Reading an antibody interface with a bacterial HEPN domain-containing protein

The starting design is an antibody Fv that sits against helices and neighbouring loops of a bacterial HEPN domain-containing protein, mostly through its VH loops. All structures and binding effects here are computed; none has been measured.

Target: MRKDSKSFKASAEYDLQTAESMLNSGRYIYVVFMCHLSIEKMLKAIVAEVTKQIPPKTHNLIYLMKLGKVQLTQELFDFVTKINNASIVTRYPEDFSKLLDAYPKEIAQDYLNKSKEVVQCLKEDLRLKE

Starting design: VH: QVQLQQSGPRLVRPSQTLSLTCAISGDSIEEIVYYYSWIRQSPSRGLEWLGRTVLDLPGYNKYAVSVESRITVNPDTSRNQFTLQLNSVTPEDTALYYCARDGLFLLGYYYFAYWGQGTLVTVSS VL: QSALTQPASVSGSPGQSITISCTGTSSDVRRGVYVHWYQQHPDKAPKVLLYENSYRASGVSSRFSGSKSGNTASLTISGLQAEDQADYHCQSVDSSNRRVFGGGTKLTVL

Numbering runs sequentially along each chain. Binder residues are marked VH or VL, and unmarked residues are the target's. CDR-H1 lies against Thr81, Asn85 and Ile88, CDR-H2 covers Ile62 and Phe77, and CDR-H3 reaches Val89, Leu99 and Ala102. Each round modifies the working design, the best so far.

1. VH Ile32 rests against Asn85 and Ile88, while VL Asn97 grazes Asp78. Is VH I32D + VL N97I harmful or helpful? Result: Very harmful, by prediction, and the variant cannot be placed reliably. A charge beside nonpolar Ile88 may be costly, though either swap could be responsible.

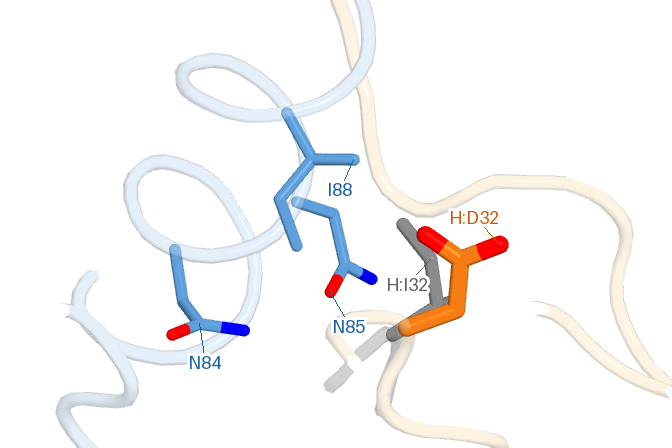
VH I32D is overlaid on the earlier pose near Asn84, Asn85 and Ile88, with the old side chain gray, the new orange and target residues blue. Each close-up shows one of several predicted models, with close polar atoms joined by dashes; some don't hold up in repeat predictions, and the text doesn't count them.

2. VH Asn61 brushes Gln74, and VL Asn97 brushes Asp78. With VH N61L + VL N97D, would binding remain the same? Result: No, predicted binding falls sharply, leaving no trustworthy model of the complex. The new aspartate might repel Asp78, but such light contacts explain little.

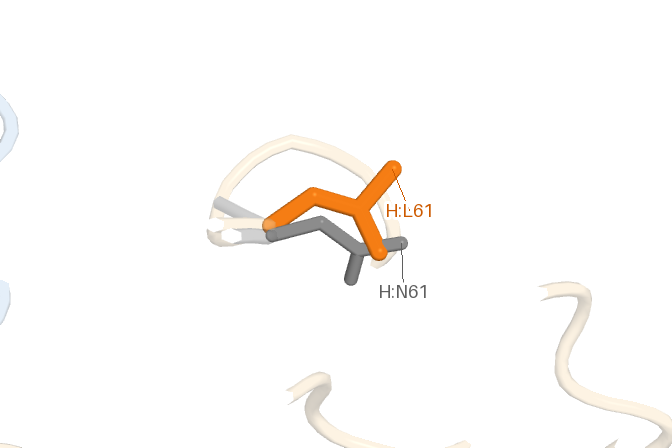
VH N61L is overlaid on the earlier pose, with no target residue close enough to draw.

3. VH Ile32 meets Asn85 and Ile88, and VL Arg31 forms a salt bridge with Asp110. Does VH I32Q + VL R31Y disrupt association? Result: Yes, modelled association suffers severely, and the binder's placement becomes uncertain. Losing nonpolar contact, a charge pair or both could account for it.

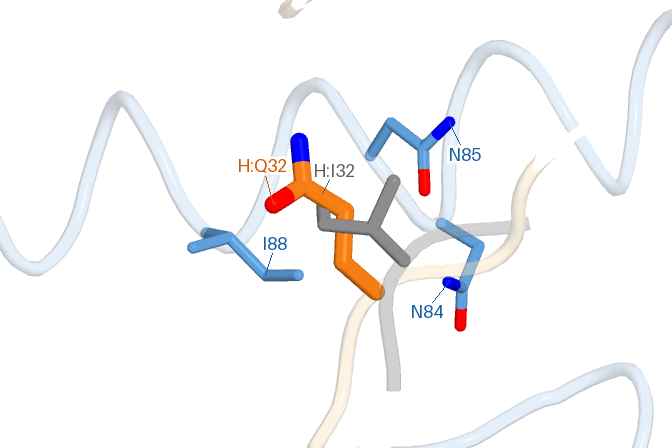
VH I32Q appears with Asn84, Asn85 and Ile88.

4. VH Asp56, in CDR-H2, only just reaches Lys66. Is VH D56I favourable or unfavourable for binding? Result: Favourable, as computed, and it enters the working design. The isoleucine settles against Ile62 and Tyr63, suggesting that this helical patch rewards hydrophobic cover more than a charge near Lys66.

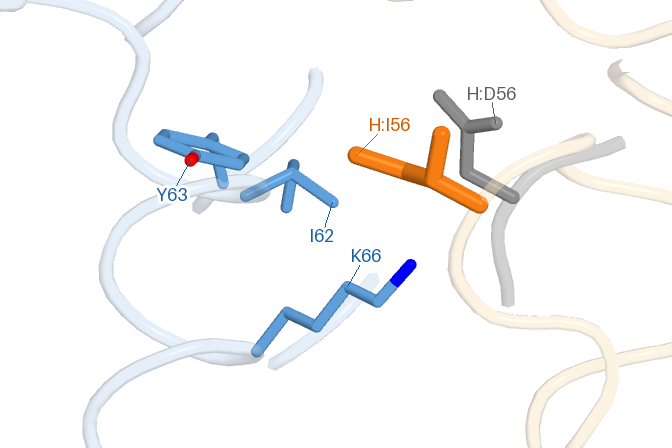
VH D56I appears with Ile62, Tyr63 and Lys66.

5. VH Tyr60 leans on Met65 and Phe77, hydrogen-bonds to the Leu72 backbone, and bonds to Gln74 through its own backbone. Does VH Y60M sacrifice binding strength? Result: Yes, much predicted strength is lost, and no dependable placement emerges. Flexible methionine lacks both the flat ring and the hydroxyl, which probably anchor this loop together.

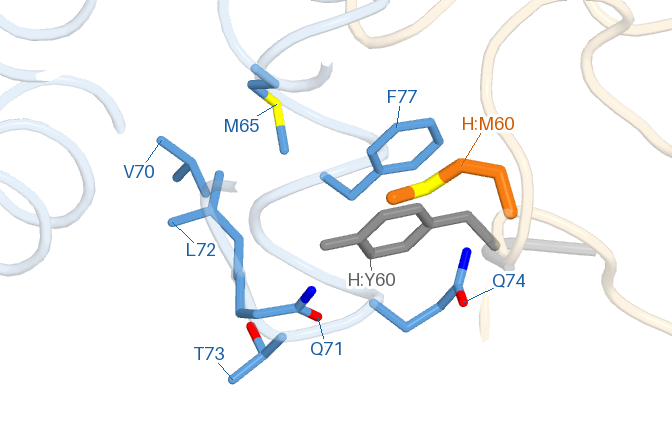
VH Y60M is overlaid on the earlier pose near Met65, Leu72, Gln74 and Phe77.

6. VH Asn61 skims Gln74, VH Phe105 rests on Asn85, and VH Gly108 grazes Lys82 and Tyr111. Is VH N61L + VH F105L + VH G108Q harmful or helpful? Result: Strongly harmful, the prediction says, with the bound arrangement unresolved. Removing a ring or replacing a flexible glycine could upset CDR-H3, but VH N61L also features in round 2, so blame stays open.

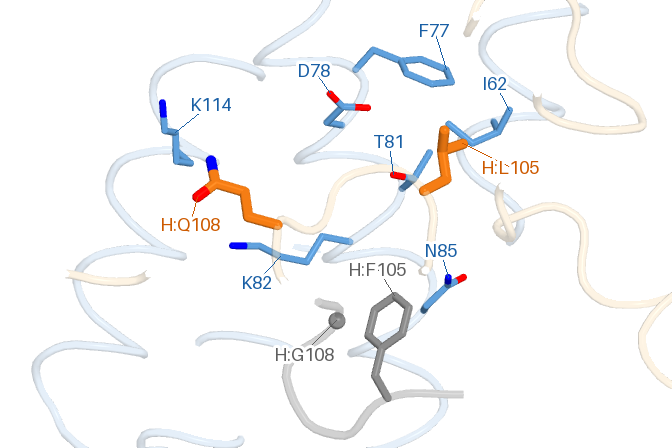
VH F105L + VH G108Q is overlaid on the earlier pose near Thr81, Lys82 and Asn85.

7. VH Glu31 contacts His59 and hydrogen-bonds to the Asn60 backbone, while its own backbone bonds to Asn84. VH Ile56 covers Ile62 and Tyr63. With VH E31D + VH I56V, would binding stay the same? Result: No, it is predicted to drop steeply. The aspartate still engages Asn60 and Asn84 but misses His59, and the valine merely brushes Lys66. VH Tyr60 also loses Met65, and VH Leu106 loses Lys98 and Ala102. Both new side chains are shorter, so reach may matter.

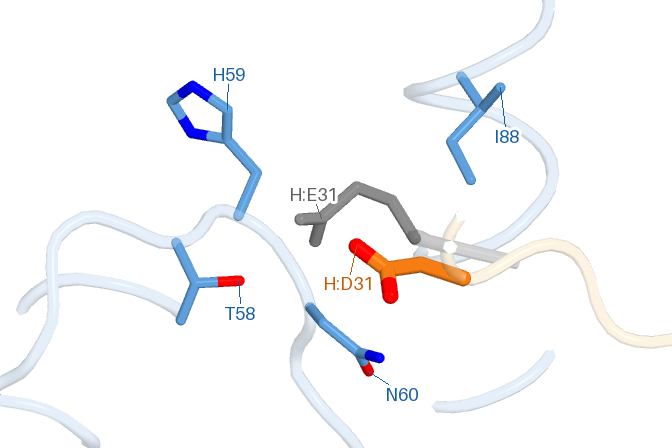
VH E31D appears with Thr58, His59, Asn60 and Ile88.

8. VH Ile29, VH Tyr109 and VL Arg99 sit in CDRs without consistently touching the target. Does VH I29N + VH Y109F + VL R99H disrupt association? Result: No, modelled association improves, and all three swaps carry forward. Only the phenylalanine reaches the target, lightly, at Lys82. Elsewhere, the VH Glu30 backbone gains a hydrogen bond to Asn60, and VH Ile32 leaves Asn85. CDR-H1 may have shifted, but the contacts offer no clear explanation.

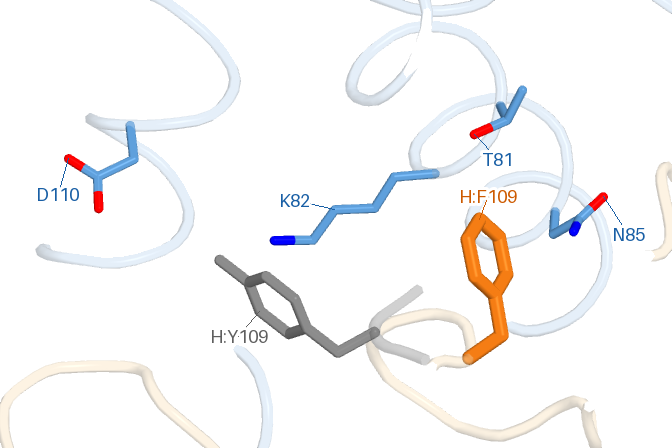
VH Y109F appears with Thr81, Lys82, Asn85 and Asp110.

9. VH Tyr60 now lies against Met65, Gln74 and Phe77 with its hydrogen bonds intact, and VL Tyr55 contacts Lys98. Does VH Y60T + VL Y55S sacrifice binding strength? Result: Yes, computed strength falls greatly, and the binder's position is unclear. Small hydroxyl-bearing side chains probably cannot fill the space of these rings.

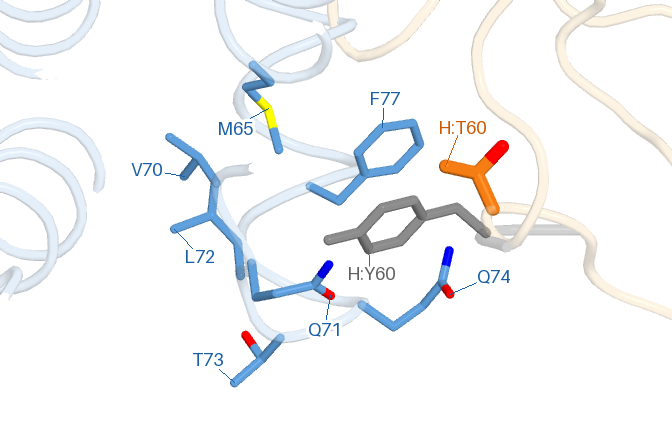
VH Y60T is overlaid on the earlier pose near Met65, Leu72, Gln74 and Phe77.

10. VH Leu104 grazes Asn85, VH Leu107 rests against Tyr103, and VL Asn97 now hydrogen-bonds to Asp78. Is VH L104N + VH L107Y + VL N97K harmful or helpful? Result: Harmful, by prediction, though less so than the earlier setbacks. The asparagine makes no lasting contact, the tyrosine meets Ala102, and the lysine hardly reaches Asp78. VH Leu106 trades Ala102 for Val89, and VH Tyr60 loses packing against Gln74. The lost hydrogen bond and reshuffled packing may both contribute.

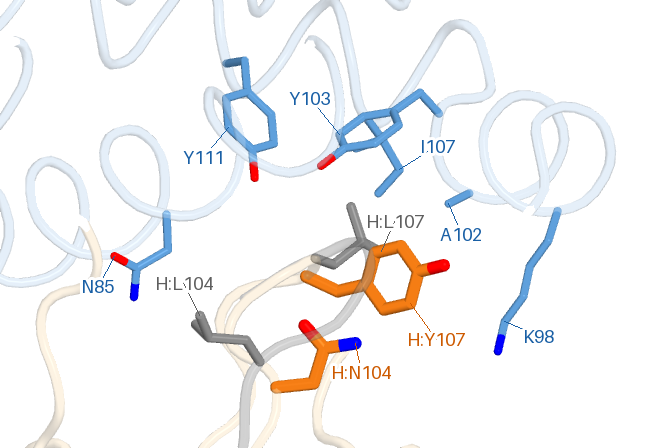
VH L104N + VH L107Y appears with Asn85, Lys98, Ala102 and Tyr103.

11. VH Leu57 nestles among Ile62, Met65, Lys66 and Phe77, while VH Tyr60 engages Met65, Leu72, Gln74 and Phe77. With VH L57D + VH Y60N, would binding be unchanged? Result: No, a large decrease is predicted. The aspartate only skims Ile62 and Phe77, and the asparagine retains just Phe77, although the VH Ile56 backbone gains a bond to Lys66. Short polar groups seem poorly suited to this largely hydrophobic surface.

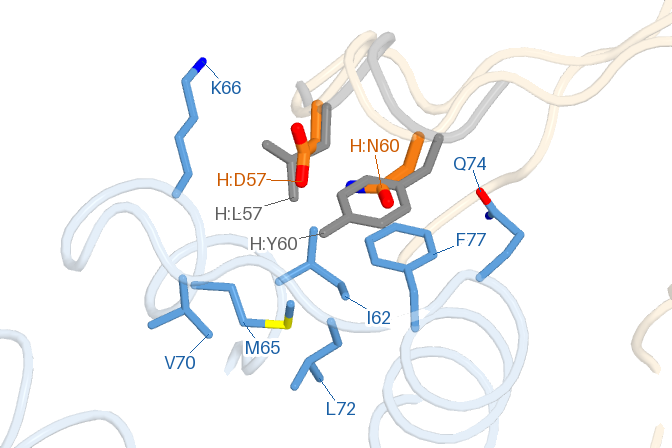
VH L57D + VH Y60N appears with Ile62, Met65, Lys66 and Phe77.

12. VH Arg52 forms a salt bridge with Asp78, while VL Tyr34 has no persistent target contact. Does VH R52K + VL Y34L disrupt association? Result: No, predicted association is about the same, and the working design stays as it is. Neither new residue holds a contact, so this salt bridge appears dispensable.

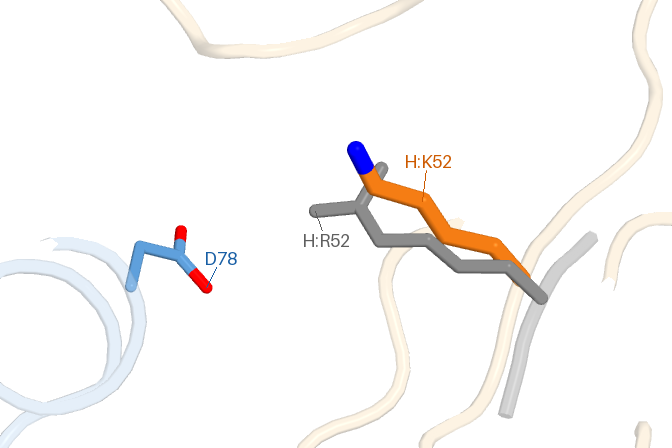
VH R52K appears with Asp78.

13. VH Tyr35 hydrogen-bonds to Asp78 and Thr81, and VH Leu57 contacts Ile62, Met65, Lys66 and Phe77. Is VH Y35H + VH L57Y favourable or unfavourable? Result: Favourable for predicted binding, and both swaps are kept. The histidine gives up those bonds and just brushes Thr81. VH Tyr57 preserves the leucine's contacts and adds a hydrogen bond to the Val70 backbone, while the VH Ile56 backbone bonds to Lys66. The tyrosine plausibly helps, but neither swap is tested alone.

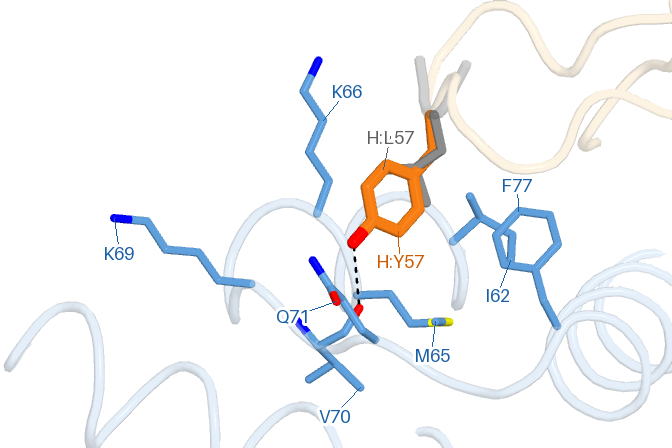
VH L57Y appears with Ile62, Met65, Lys66, Val70 and Phe77.

14. VH Tyr57 spans that patch from Ile62 to Val70 and Phe77, and VH Phe105 lies along Lys82, Asn85 and Ala86. Does VH Y57W + VH F105Y sacrifice binding strength? Result: Yes, expected strength drops heavily. The tryptophan loses Ile62 and the Val70 bond, and VH Tyr105 only grazes Val89. Both remain aromatic, so exact shape and hydroxyl placement probably matter at one or both sites.

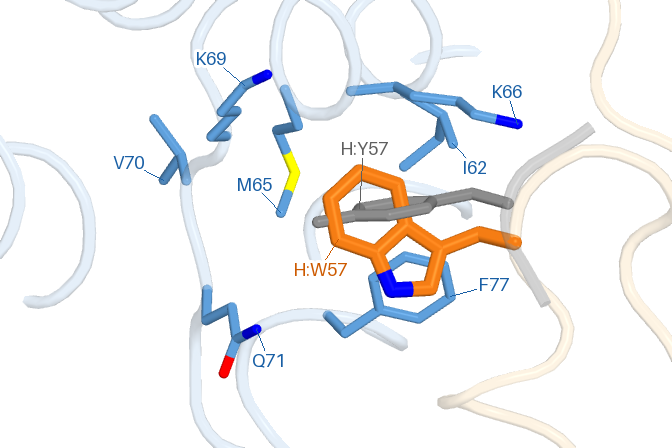
VH Y57W appears with Ile62, Met65, Lys66, Val70 and Phe77.

The best design overall comes from round 13 and is predicted to bind far better than the start. It carries I29N + Y35H + D56I + L57Y + Y109F in VH and R99H in VL.

Final design: VH: QVQLQQSGPRLVRPSQTLSLTCAISGDSNEEIVYHYSWIRQSPSRGLEWLGRTVLIYPGYNKYAVSVESRITVNPDTSRNQFTLQLNSVTPEDTALYYCARDGLFLLGFYYFAYWGQGTLVTVSS VL: QSALTQPASVSGSPGQSITISCTGTSSDVRRGVYVHWYQQHPDKAPKVLLYENSYRASGVSSRFSGSKSGNTASLTISGLQAEDQADYHCQSVDSSNRHVFGGGTKLTVL

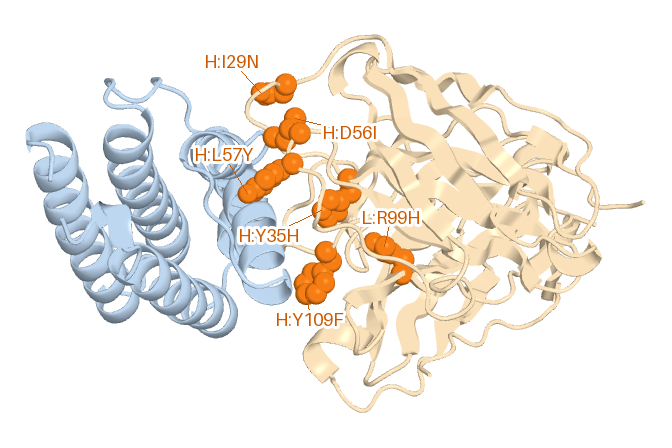
The final complex shows the target in pale blue, the binder in pale orange and side chains changed from the start as orange spheres.

The predictions favour hydrophobic CDR-H2 side chains over Ile62, Met65 and Phe77: isoleucine at VH position 56, and tyrosines at VH positions 57 and 60 that also hydrogen-bond to the target's loop backbone. Single swaps support VH Ile56 and VH Tyr60 most directly. Contacts and combined swaps suggest keeping the long acidic VH Glu31 by His59 and Asn60, nonpolar VH Ile32 by Ile88, the plain ring of VH Phe105 along Asn85, and leucines at VH positions 104, 106 and 107 around Val89 and Ala102. Polar bonds to Asp78 from VH positions 35 and 52 look individually negotiable. The predictions discourage shortening the main contact residues, putting small polar or charged groups against the hydrophobic patches, and treating aromatic rings as interchangeable.